# Side-chain changes in an antibody Fv against a DUF2218 domain-containing protein

The binder, an antibody Fv, covers a surface of the DUF2218 domain-containing protein formed by helices, two loops and a short stretch of strand. Histidines and lysines line one part of this surface, beside a patch of aromatic and aliphatic side chains.

Target sequence: MKSTTHLLTNDGKRIAKRLVNHWKHKFEVQETEQDFKILMPTATITLAPETEQLNVAIDSQLDDHNHLEKVVLDHLNRMAQQEFQVEWQH

Starting Fv: VH: QVQLVQSGAEVKKPGASVKVSCKGSGYTSPDIWIHWVRQAPGQRLEWIGEINYNLKIGYYNQKFKGRVTLTVDISASTAYMELSSLRSEDTAVYYCARSEYSPEVYFGLEVWGQGTLVTVSS VL: DVVMTQSPLSLPVTPGEPASISCRSSQSLLNSDGYTFLNWYLQKPGQSPQLLIYGASNRFSGVPDRFSGSGSGTDFTLKISRVEAEDVGVYYCMQDFKRPYTFGQGTKVEIK

Co-folded model of the target and the binder:
């Protein structure tokens, strides 16, 4: 199951780097010129910053993708020190 | 003060399974890891595995070769460790312990349960 | 697996005396950001372990300042500047850098 959303922000690269740096001790992380990936045993999270938004994708093998969406958003809110309102696309 | 309360002592026969519970308060943070650590009589502490309470994603010490399952019940504020195919050498005190991560701080195992003695004897 | 080696394994002390415990890891515990994944725990008689030091040198909340940690890379030291009776127990170093996480053998500190 793949879930996607975006956060409206001019600070997407900093937010993505903060989450990646926070989780790199616990999970494998990858950086490309276009995005950051966080690799979990049953899911991959992709963070793709643009000038005015941060694109977020979750590719999960788990049946409970709504739970993972909530946890990822909660972490991004903490990294940004801001509460984002989002709609997830499936 | 945050505390972790574990289920009571267990006596098991070889080949059986045991499931130890670890109930905590303050499991509302979005970034909590529950670790399981055991201590056989007179021996050092041994790490069994960890589970992210919120993500329900776990990592295991391969020494246990798939005999360990870590789970979480968020509505009950409780983590579980199940150890199957018990052997006499699994006799130990089993601890749960909590670590909480924030964006710029890595703590060790900050809060420990009281321990659960599991005795495996024929 | 990362092997953690403590020295000494037994450390009798007189109250008010300083104590020093060594811990060595079989590989570096320092990550690319400069954080060192080395923790110290005290297990008092009949109790669960309790965190003393994290990140090699950071004192955990509520831990008396007579406890200090130092070291980097593979060599670490826990010092107690003046041992008190309540400090008896077994001290463990632990690495949480590479899975499986591992503990030292323990150092038993007792009043002679």
């Amino acid at each position: 199951m793949k879930s996607t959303t975006h956060l409206l922000t001019n600070d997407g690269k900093r937010i993505a780097k903060r989450l990646v740096n926070h989780w790199k001790h616990k999970f494998e992380v990858q950086e490309t010129e276009q995005d950051f990936k966080i690799l979990m045993p049953t899911a991959t999270i992709t963070l793709a910053p643009e000038t005015e938004q941060l694109n977020v994708a979750i590719d999960s093998q788990l049946d409970d993708h709504n739970h993972l969406e909530k946890v990822v958003l909660d972490h991004l809110n903490r990294m940004a020190q801001q509460e984002f309102q989002v709609e997830w696309q499936h | 003060q945050v505390q972790l309360v574990q289920s009571g002592a267990e006596v098991k026969k070889p080949g059986a399974s045991v499931k130890v519970s670890c109930k905590g308060s303050g499991y509302t943070s979005p970034d909590i890891w529950i670790h399981w650590v055991r201590q056989a009589p007179g021996q050092r502490l041994e790490w069994i595995g960890e589970i992210n309470y919120n993500l329900k994603i776990g990592y295991y010490n391969q020494k246990f070769k798939g005999r360990v399952t870590l789970t979480v019940d968020i509505s009950a504020s409780t983590a579980y460790m199940e150890l199957s195919s018990l052997r006499s050498e699994d006799t130990a005190v089993y601890y749960c312990a909590r670590s909480e991560y924030s964006p710029e701080v890595y703590f060790g195992l900050e809060v420990w349960g009281q321990g659960t003695l599991v005795t495996v004897s024929s | 697996d990362v092997v953690m080696t403590q020295s000494p394994l037994s450390l009798p002390v007189t109250p008010g005396e300083p104590a020093s415990i060594s811990c060595r890891s079989s590989q570096s515990l320092l990550n690319s950001d400069g954080y060192t994944f080395l923790n110290w725990y005290l297990q008092k008689p009949g109790q669960s372990p309790q965190l003393l030091i994290y990140g090699a040198s950071n004192r955990f909340s509520g831990v008396p300042d007579r406890f200090s940690g130092s070291g980097s890379g593979t060599d670490f030291t826990l010092k107690i500047s003046r041992v008190e009776a309540e400090d008896v127990g077994v001290y463990y170093c632990m690495q949480d850098f590479k899975r499986p996480y591992t503990f030292g053998q323990g150092t038993k500190v007792e009043i002679k």

All structures and binding effects described here come from computation, not experiment. Binder residues are labelled HC (heavy chain) or LC (light chain), and residues without a chain label belong to the target. Numbering is sequential along each chain and follows no antibody scheme. Each mutant is built on, and compared with, the best design so far, called the incumbent.

## 1. HC S102D

Carrying HC S102D, the Fv is predicted to bind more strongly than the starting design. The serine, in CDR-H3, only grazes target H22 and R78, and the aspartate makes no lasting contact. Its neighbour HC Y101, however, gains a hydrogen bond to the backbone of H22, so the benefit may come indirectly from how the loop sits. This mutant becomes the incumbent.

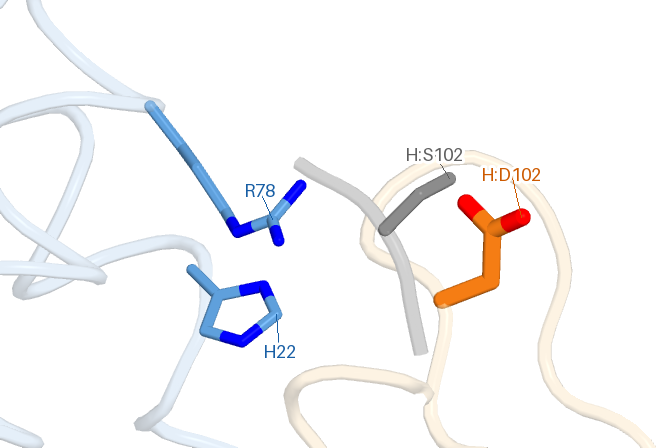
HC S102D with target H22 and R78, showing the old side chain in gray, the new one in orange and target residues in blue. Dashes in these pictures mark polar contacts in a single prediction; the text follows the consensus of the predictions, so the two can differ.

## 2. HC I57V + LC Y35I

The changes examined here are HC I57V + LC Y35I, and predicted binding improves. In CDR-H2, the isoleucine rests against M40 and P41; the smaller valine keeps both contacts and adds F27. LC position 35, in CDR-L1, has no stable contact before or after, while LC D96 gains a backbone hydrogen bond to H25. A better fit on the hydrophobic patch is plausible, but neither change is isolated. Both are carried forward.

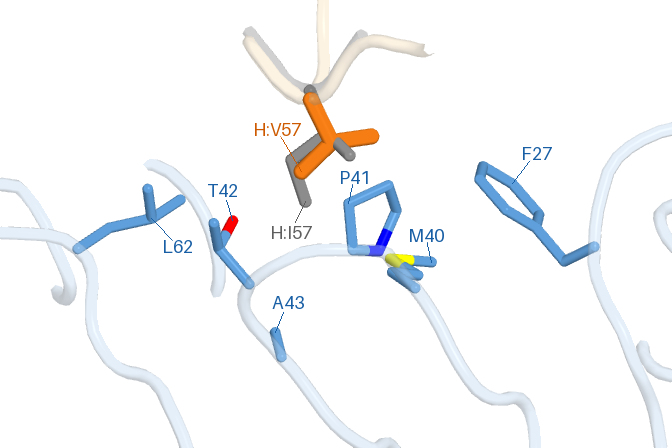
HC I57V with target F27, M40, P41, T42, A43 and L62.

## 3. HC H35L + HC Y106S

Given HC H35L + HC Y106S, modelled binding stays level. HC H35 gives up a marginal contact with K26, and the serine does not reproduce the packing of HC Y106 against H25. LC Y101 gains a hydrogen bond to K26. The lost contacts may be worth little, or the new bond may offset them. The incumbent stays.

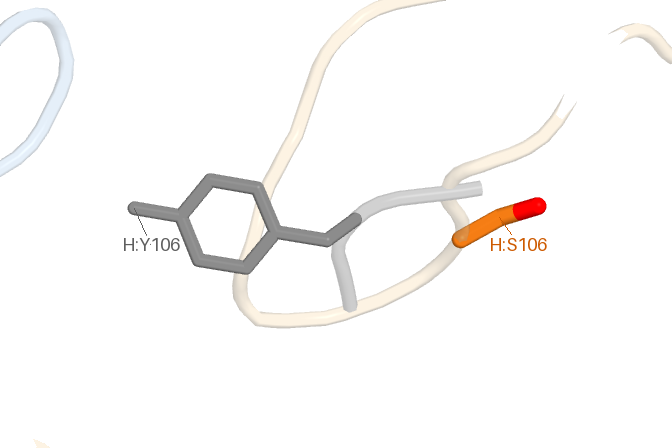
HC Y106S, with the old binder laid onto the new pose and no target residue near enough to draw.

## 4. HC K56R

In a word, the predicted effect of HC K56R is neutral. Lysine and arginine both lie against H67 from this CDR-H2 position. Each is long, flexible and positively charged, which probably makes them interchangeable here. The incumbent keeps its lysine.

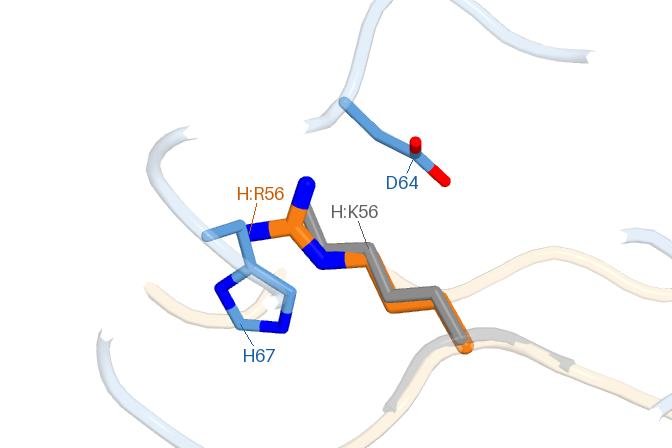
HC K56R with target D64 and H67.

## 5. HC P103H

For the HC P103H mutant, computed affinity is about that of the incumbent. The CDR-H3 proline sits against H22, whereas the histidine finds no steady partner. HC Y101 loses its hydrogen bond to the H22 backbone and its packing with W23 and H25, while HC D31 picks up packing with H22. The contacts do not explain why these losses cost so little. The change is not kept.

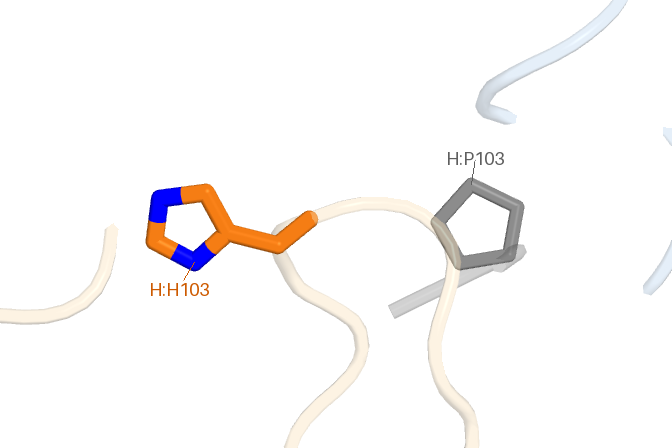
HC P103H, with the old binder laid onto the new pose and no target residue within drawing range.

## 6. HC G58L + LC Y101L

With HC G58L + LC Y101L, the Fv is expected to be a far weaker binder than the incumbent. HC position 58 only brushes P41 as either residue. In CDR-L3, LC Y101 loses a slight contact with K26, and elsewhere HC P30 gains packing with H75. Such small shifts do not account for the drop. Leucine may strain CDR-H2, or the lost tyrosine may support neighbouring loops, but the pair leaves this unresolved. Both changes are discarded.

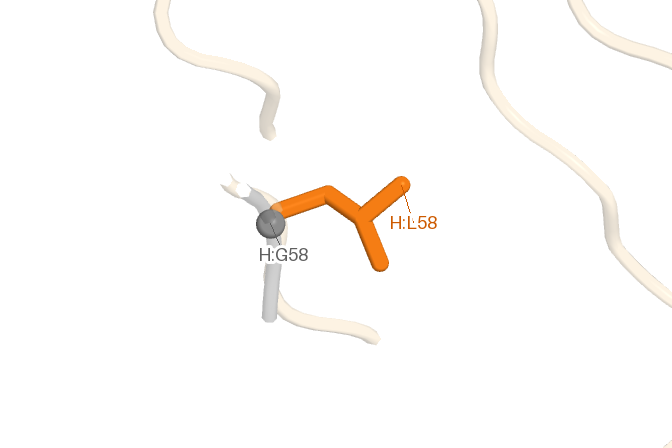
HC G58L, with no target residue close enough to appear.

## 7. LC D96N + LC R99K

This mutant carries LC D96N + LC R99K, both in CDR-L3, and predicted binding worsens. LC D96 loses its backbone hydrogen bond to H25. LC R99 hydrogen-bonds to the backbone of K26 despite their like charges, whereas the lysine hardly reaches that residue. HC V57 also loses M40, and HC Y106 gains packing with K26. The two missing bonds to the target loop are a likely cause, though their shares are unknown. The incumbent stands.

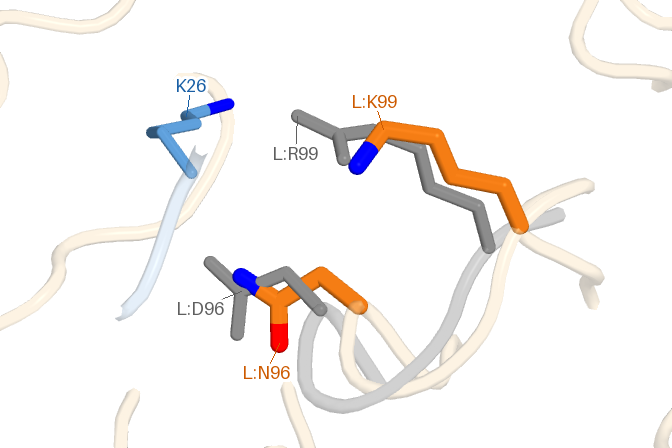
LC R99K and LC D96N with target K26.

## 8. HC N54H + HC S99Q

With HC N54H + HC S99Q, modelled binding to the target rises. In CDR-H2, the histidine keeps the asparagine's backbone hydrogen bond to H67 and its packing with V71. In CDR-H3, the serine has no stable contact, but the longer glutamine hydrogen-bonds to K26.

Nearby, HC Y101 gains a hydrogen bond to the H25 backbone, HC Y106 meets K26 and LC I35 meets H25, while LC D96 loses its bond to H25. Fuller engagement of H25 and K26 may explain the gain, although neither change can be credited alone. Both enter the incumbent.

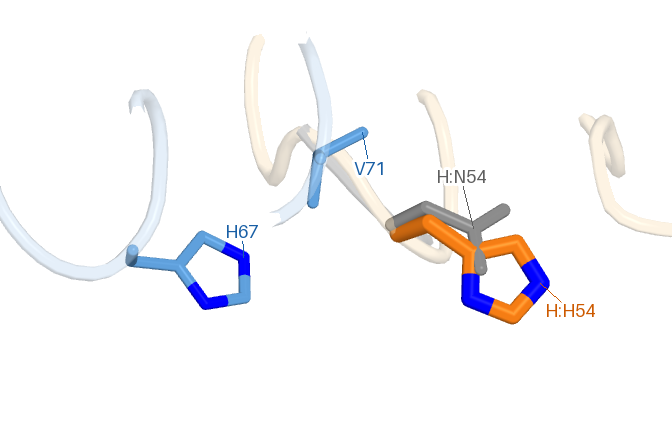
HC N54H with target H67 and V71.

## 9. HC D31M

The prediction for HC D31M, in a word, is worse. The CDR-H1 aspartate hydrogen-bonds to H22 and W23, and methionine replaces those bonds with packing against W23 and H75. HC Y59 and HC Y101 lose their bonds to the backbones of K26 and H25, respectively, and HC Y101 also loses contact with W23. This site appears to favor a short polar acceptor over extra hydrophobic surface. The aspartate is retained.

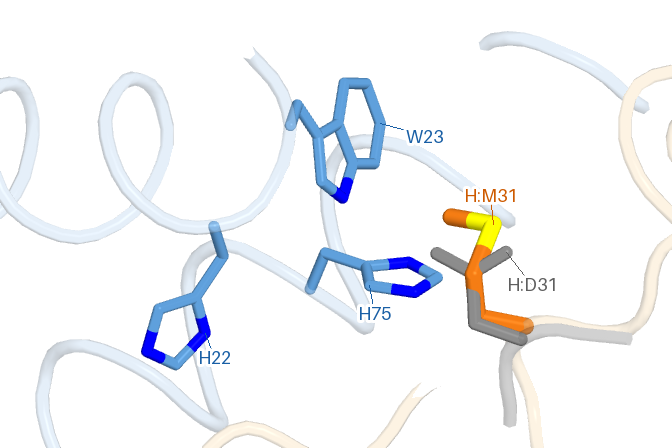
HC D31M with target H22, W23 and H75.

## 10. HC K56R + HC Q99E

For HC K56R + HC Q99E, predicted affinity stays level with the incumbent. Arginine again preserves the contact with H67. Glutamate turns the hydrogen bond to K26 into a salt bridge, but HC Y101 loses its bond to the H25 backbone, HC Y106 leaves K26 and LC I35 leaves H25. Those losses, or the cost of removing water from a charged group, may cancel the added attraction. Neither change is adopted.

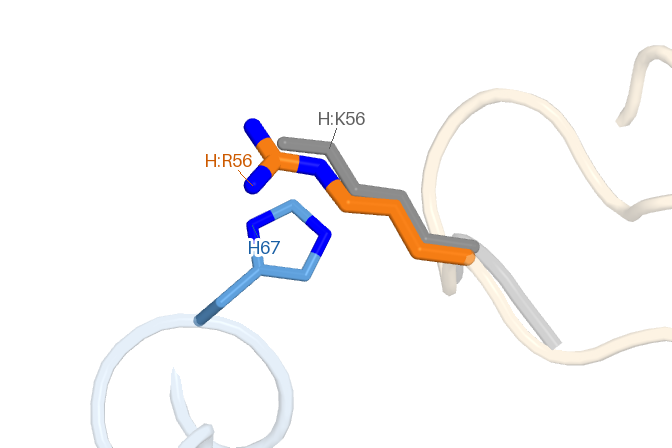
HC K56R with target H67.

## 11. HC G58D + LC D33N

Carrying HC G58D + LC D33N, the Fv is predicted to bind far more weakly. In CDR-L1, the salt bridge from LC D33 to K24 becomes a neutral side chain's hydrogen bond. HC D58, like the glycine, only skims P41. Packing is lost between HC H54 and V71, HC K56 and H67, and HC Y101 and W23, although LC D96 regains its bond to H25. Both the missing charge pair and a disturbed CDR-H2 could contribute. The incumbent is unchanged.

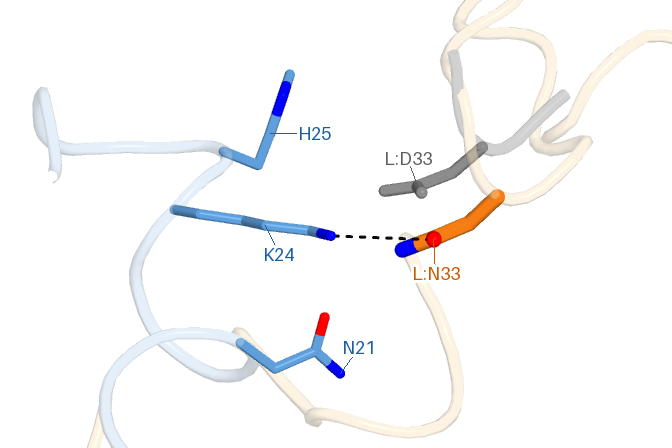
LC D33N with target N21, K24 and H25.

## 12. HC L55G + HC Y106F

Here the changes are HC L55G + HC Y106F, and computed binding worsens greatly. In the incumbent, HC L55 nestles among W23, F27, M40 and V71, and HC Y106 lies against H25 and K26. The mutant cannot be placed reliably on the target, so its contacts are unknown. Removing the leucine side chain is chemically more drastic than removing a hydroxyl, which makes it the likelier cause. Neither change is kept.

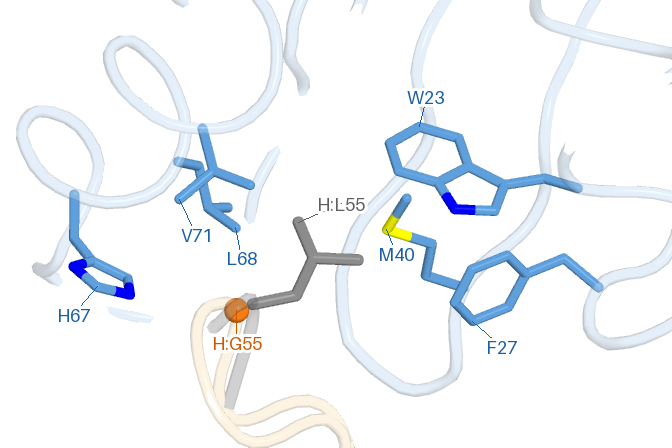
HC L55G, with the mutant laid onto the earlier design's pose, beside target W23, F27, M40, H67, L68 and V71.

## 13. HC Y59V + LC D33Q

Given HC Y59V + LC D33Q, predicted binding drops. The CDR-H2 tyrosine hydrogen-bonds to the K26 backbone and lies against F27 and P41, while the short valine keeps only P41. The glutamine trades the salt bridge with K24 for a hydrogen bond to H25, and LC I35 loses its contact with H25. Each change removes a plausible source of binding, so either or both may be responsible. The incumbent remains.

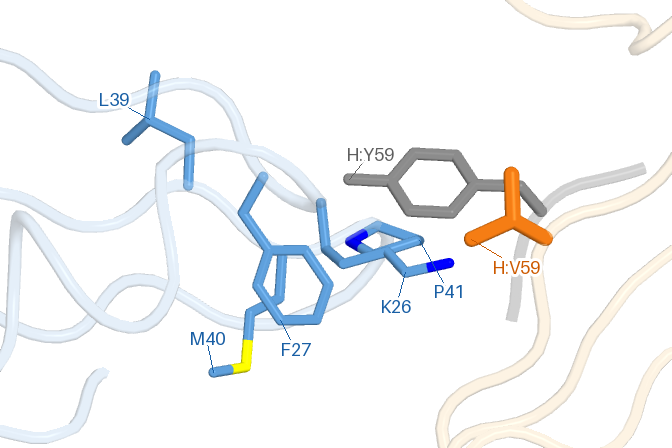
HC Y59V with target K26, F27, L39, M40 and P41.

## 14. HC P30S + HC Y101G

Summed up in a word, the modelled result of HC P30S + HC Y101G is worse. HC Y101 packs against H22, W23, H25 and K26 and bonds to the backbones of H22 and H25; glycine leaves only a faint contact with H22. In CDR-H1, serine exchanges the proline's packing with R78 for a hydrogen bond. LC I35 also loses H25. The space vacated by the tyrosine probably matters most, though it is not tested alone. Both changes are dropped.

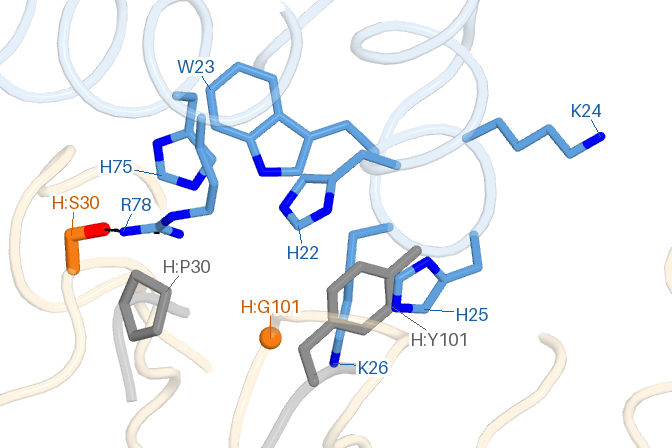
HC Y101G and HC P30S with target H22, W23, K24, H25, K26, H75 and R78.

## 15. HC L55S

For the HC L55S mutant, predicted affinity falls far below that of the incumbent. Serine keeps V71 but loses W23, F27 and M40. Its neighbour HC H54 loses both the backbone bond to H67 and the packing with V71, while HC D31 gains contact with H75. This single change isolates HC L55, and suggests that a small polar side chain cannot fill the hydrophobic patch or hold CDR-H2 against it. The leucine stays.

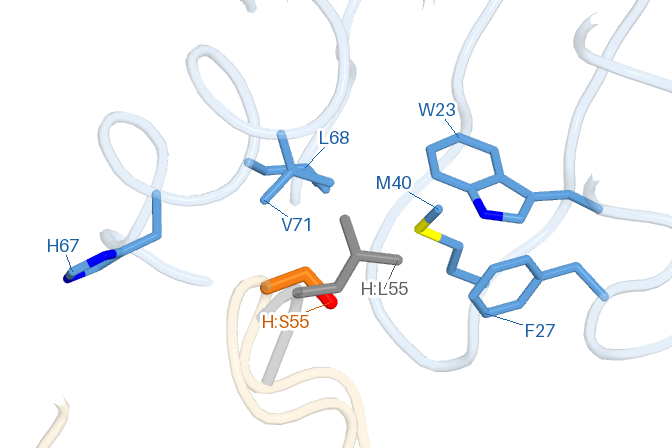
HC L55S with target W23, F27, M40, H67, L68 and V71.

## 16. HC P30F + HC Y101L

With HC P30F + HC Y101L, the Fv is expected to bind about as well as the incumbent. Leucine keeps the tyrosine's packing with H22 and K26, but loses W23, H25 and both hydrogen bonds. Phenylalanine retains R78 and adds H75. Set beside mutant 14, this suggests that bulk at HC position 101 matters more than its hydrogen bonds, although the phenylalanine may be compensating. Neither change is carried forward.

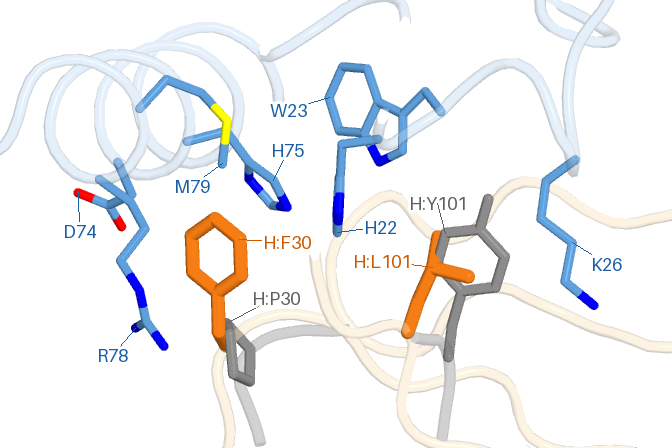
HC Y101L and HC P30F with target H22, W23, K26, D74, H75, R78 and M79.

## 17. HC G58A + HC Y106N

This mutant combines HC G58A + HC Y106N, and predicted binding holds. Alanine, like glycine, makes only glancing contact with P41. Asparagine gives up the tyrosine's packing with H25 and K26; LC I35 also leaves H25, while LC D33 gains a hydrogen bond to it. As in mutant 3, the HC Y106 ring seems dispensable, and HC position 58 appears to accept at least a methyl group. The incumbent is retained.

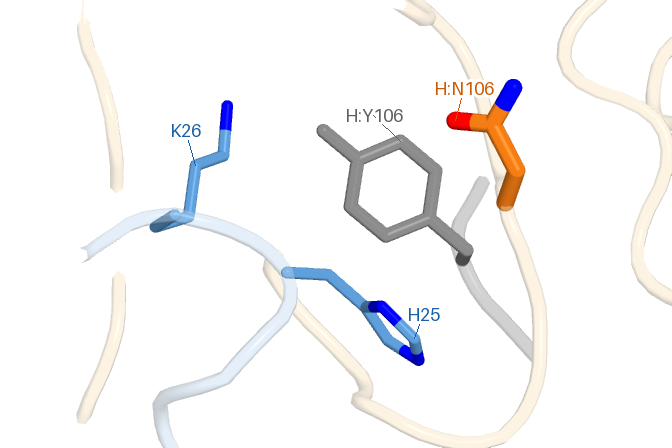
HC Y106N with target H25 and K26.

## The best design

The best design is mutant 8, which carries HC N54H + HC I57V + HC S99Q + HC S102D + LC Y35I relative to the start. It is predicted to bind far better than the starting Fv, and its interface is modelled with confidence.

Final Fv: VH: QVQLVQSGAEVKKPGASVKVSCKGSGYTSPDIWIHWVRQAPGQRLEWIGEINYHLKVGYYNQKFKGRVTLTVDISASTAYMELSSLRSEDTAVYYCARQEYDPEVYFGLEVWGQGTLVTVSS VL: DVVMTQSPLSLPVTPGEPASISCRSSQSLLNSDGITFLNWYLQKPGQSPQLLIYGASNRFSGVPDRFSGSGSGTDFTLKISRVEAEDVGVYYCMQDFKRPYTFGQGTKVEIK

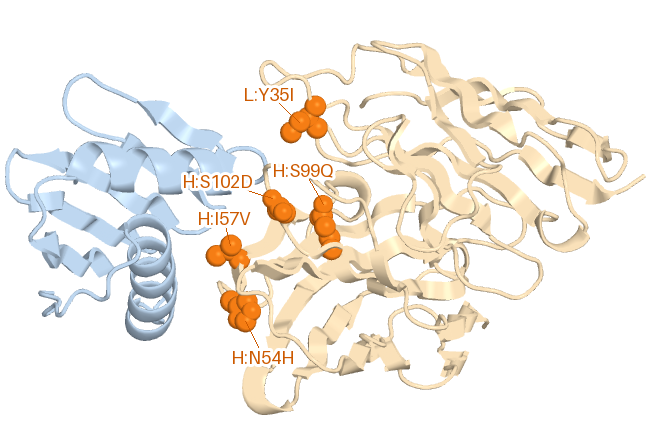
The whole final complex, with the target in pale blue, the binder in pale orange and the side chains that differ from the start as orange spheres.

## What this target wants from a binder

The predictions favor a hydrophobic anchor on the patch formed by W23, F27, M40 and V71. HC L55 supplies it, and a small polar replacement is very costly. Beside it, the compact HC V57 and aromatic HC Y59 cover F27 and P41.

Along the stretch from H22 to K26, they favor polar partners backed by packing. HC D31 hydrogen-bonds to H22 and W23, and the acidic LC D33 pairs with K24. K26 receives a salt bridge from HC E50 and a hydrogen bond from HC Q99, where glutamate brings no further gain, while HC Y59 and LC R99 bond to its backbone. A large side chain at HC position 101 lies across this stretch. HC positions 56, 103 and 106 appear more permissive.

The clearest things to avoid, each predicted from a single change, are serine at HC position 55 and methionine at HC position 31. Paired changes argue, less certainly, against neutralizing LC D33, shortening HC Y59, reducing HC Y101 to glycine, replacing LC D96 and LC R99 together, and putting leucine or aspartate at HC position 58, where glycine or alanine is the safer choice.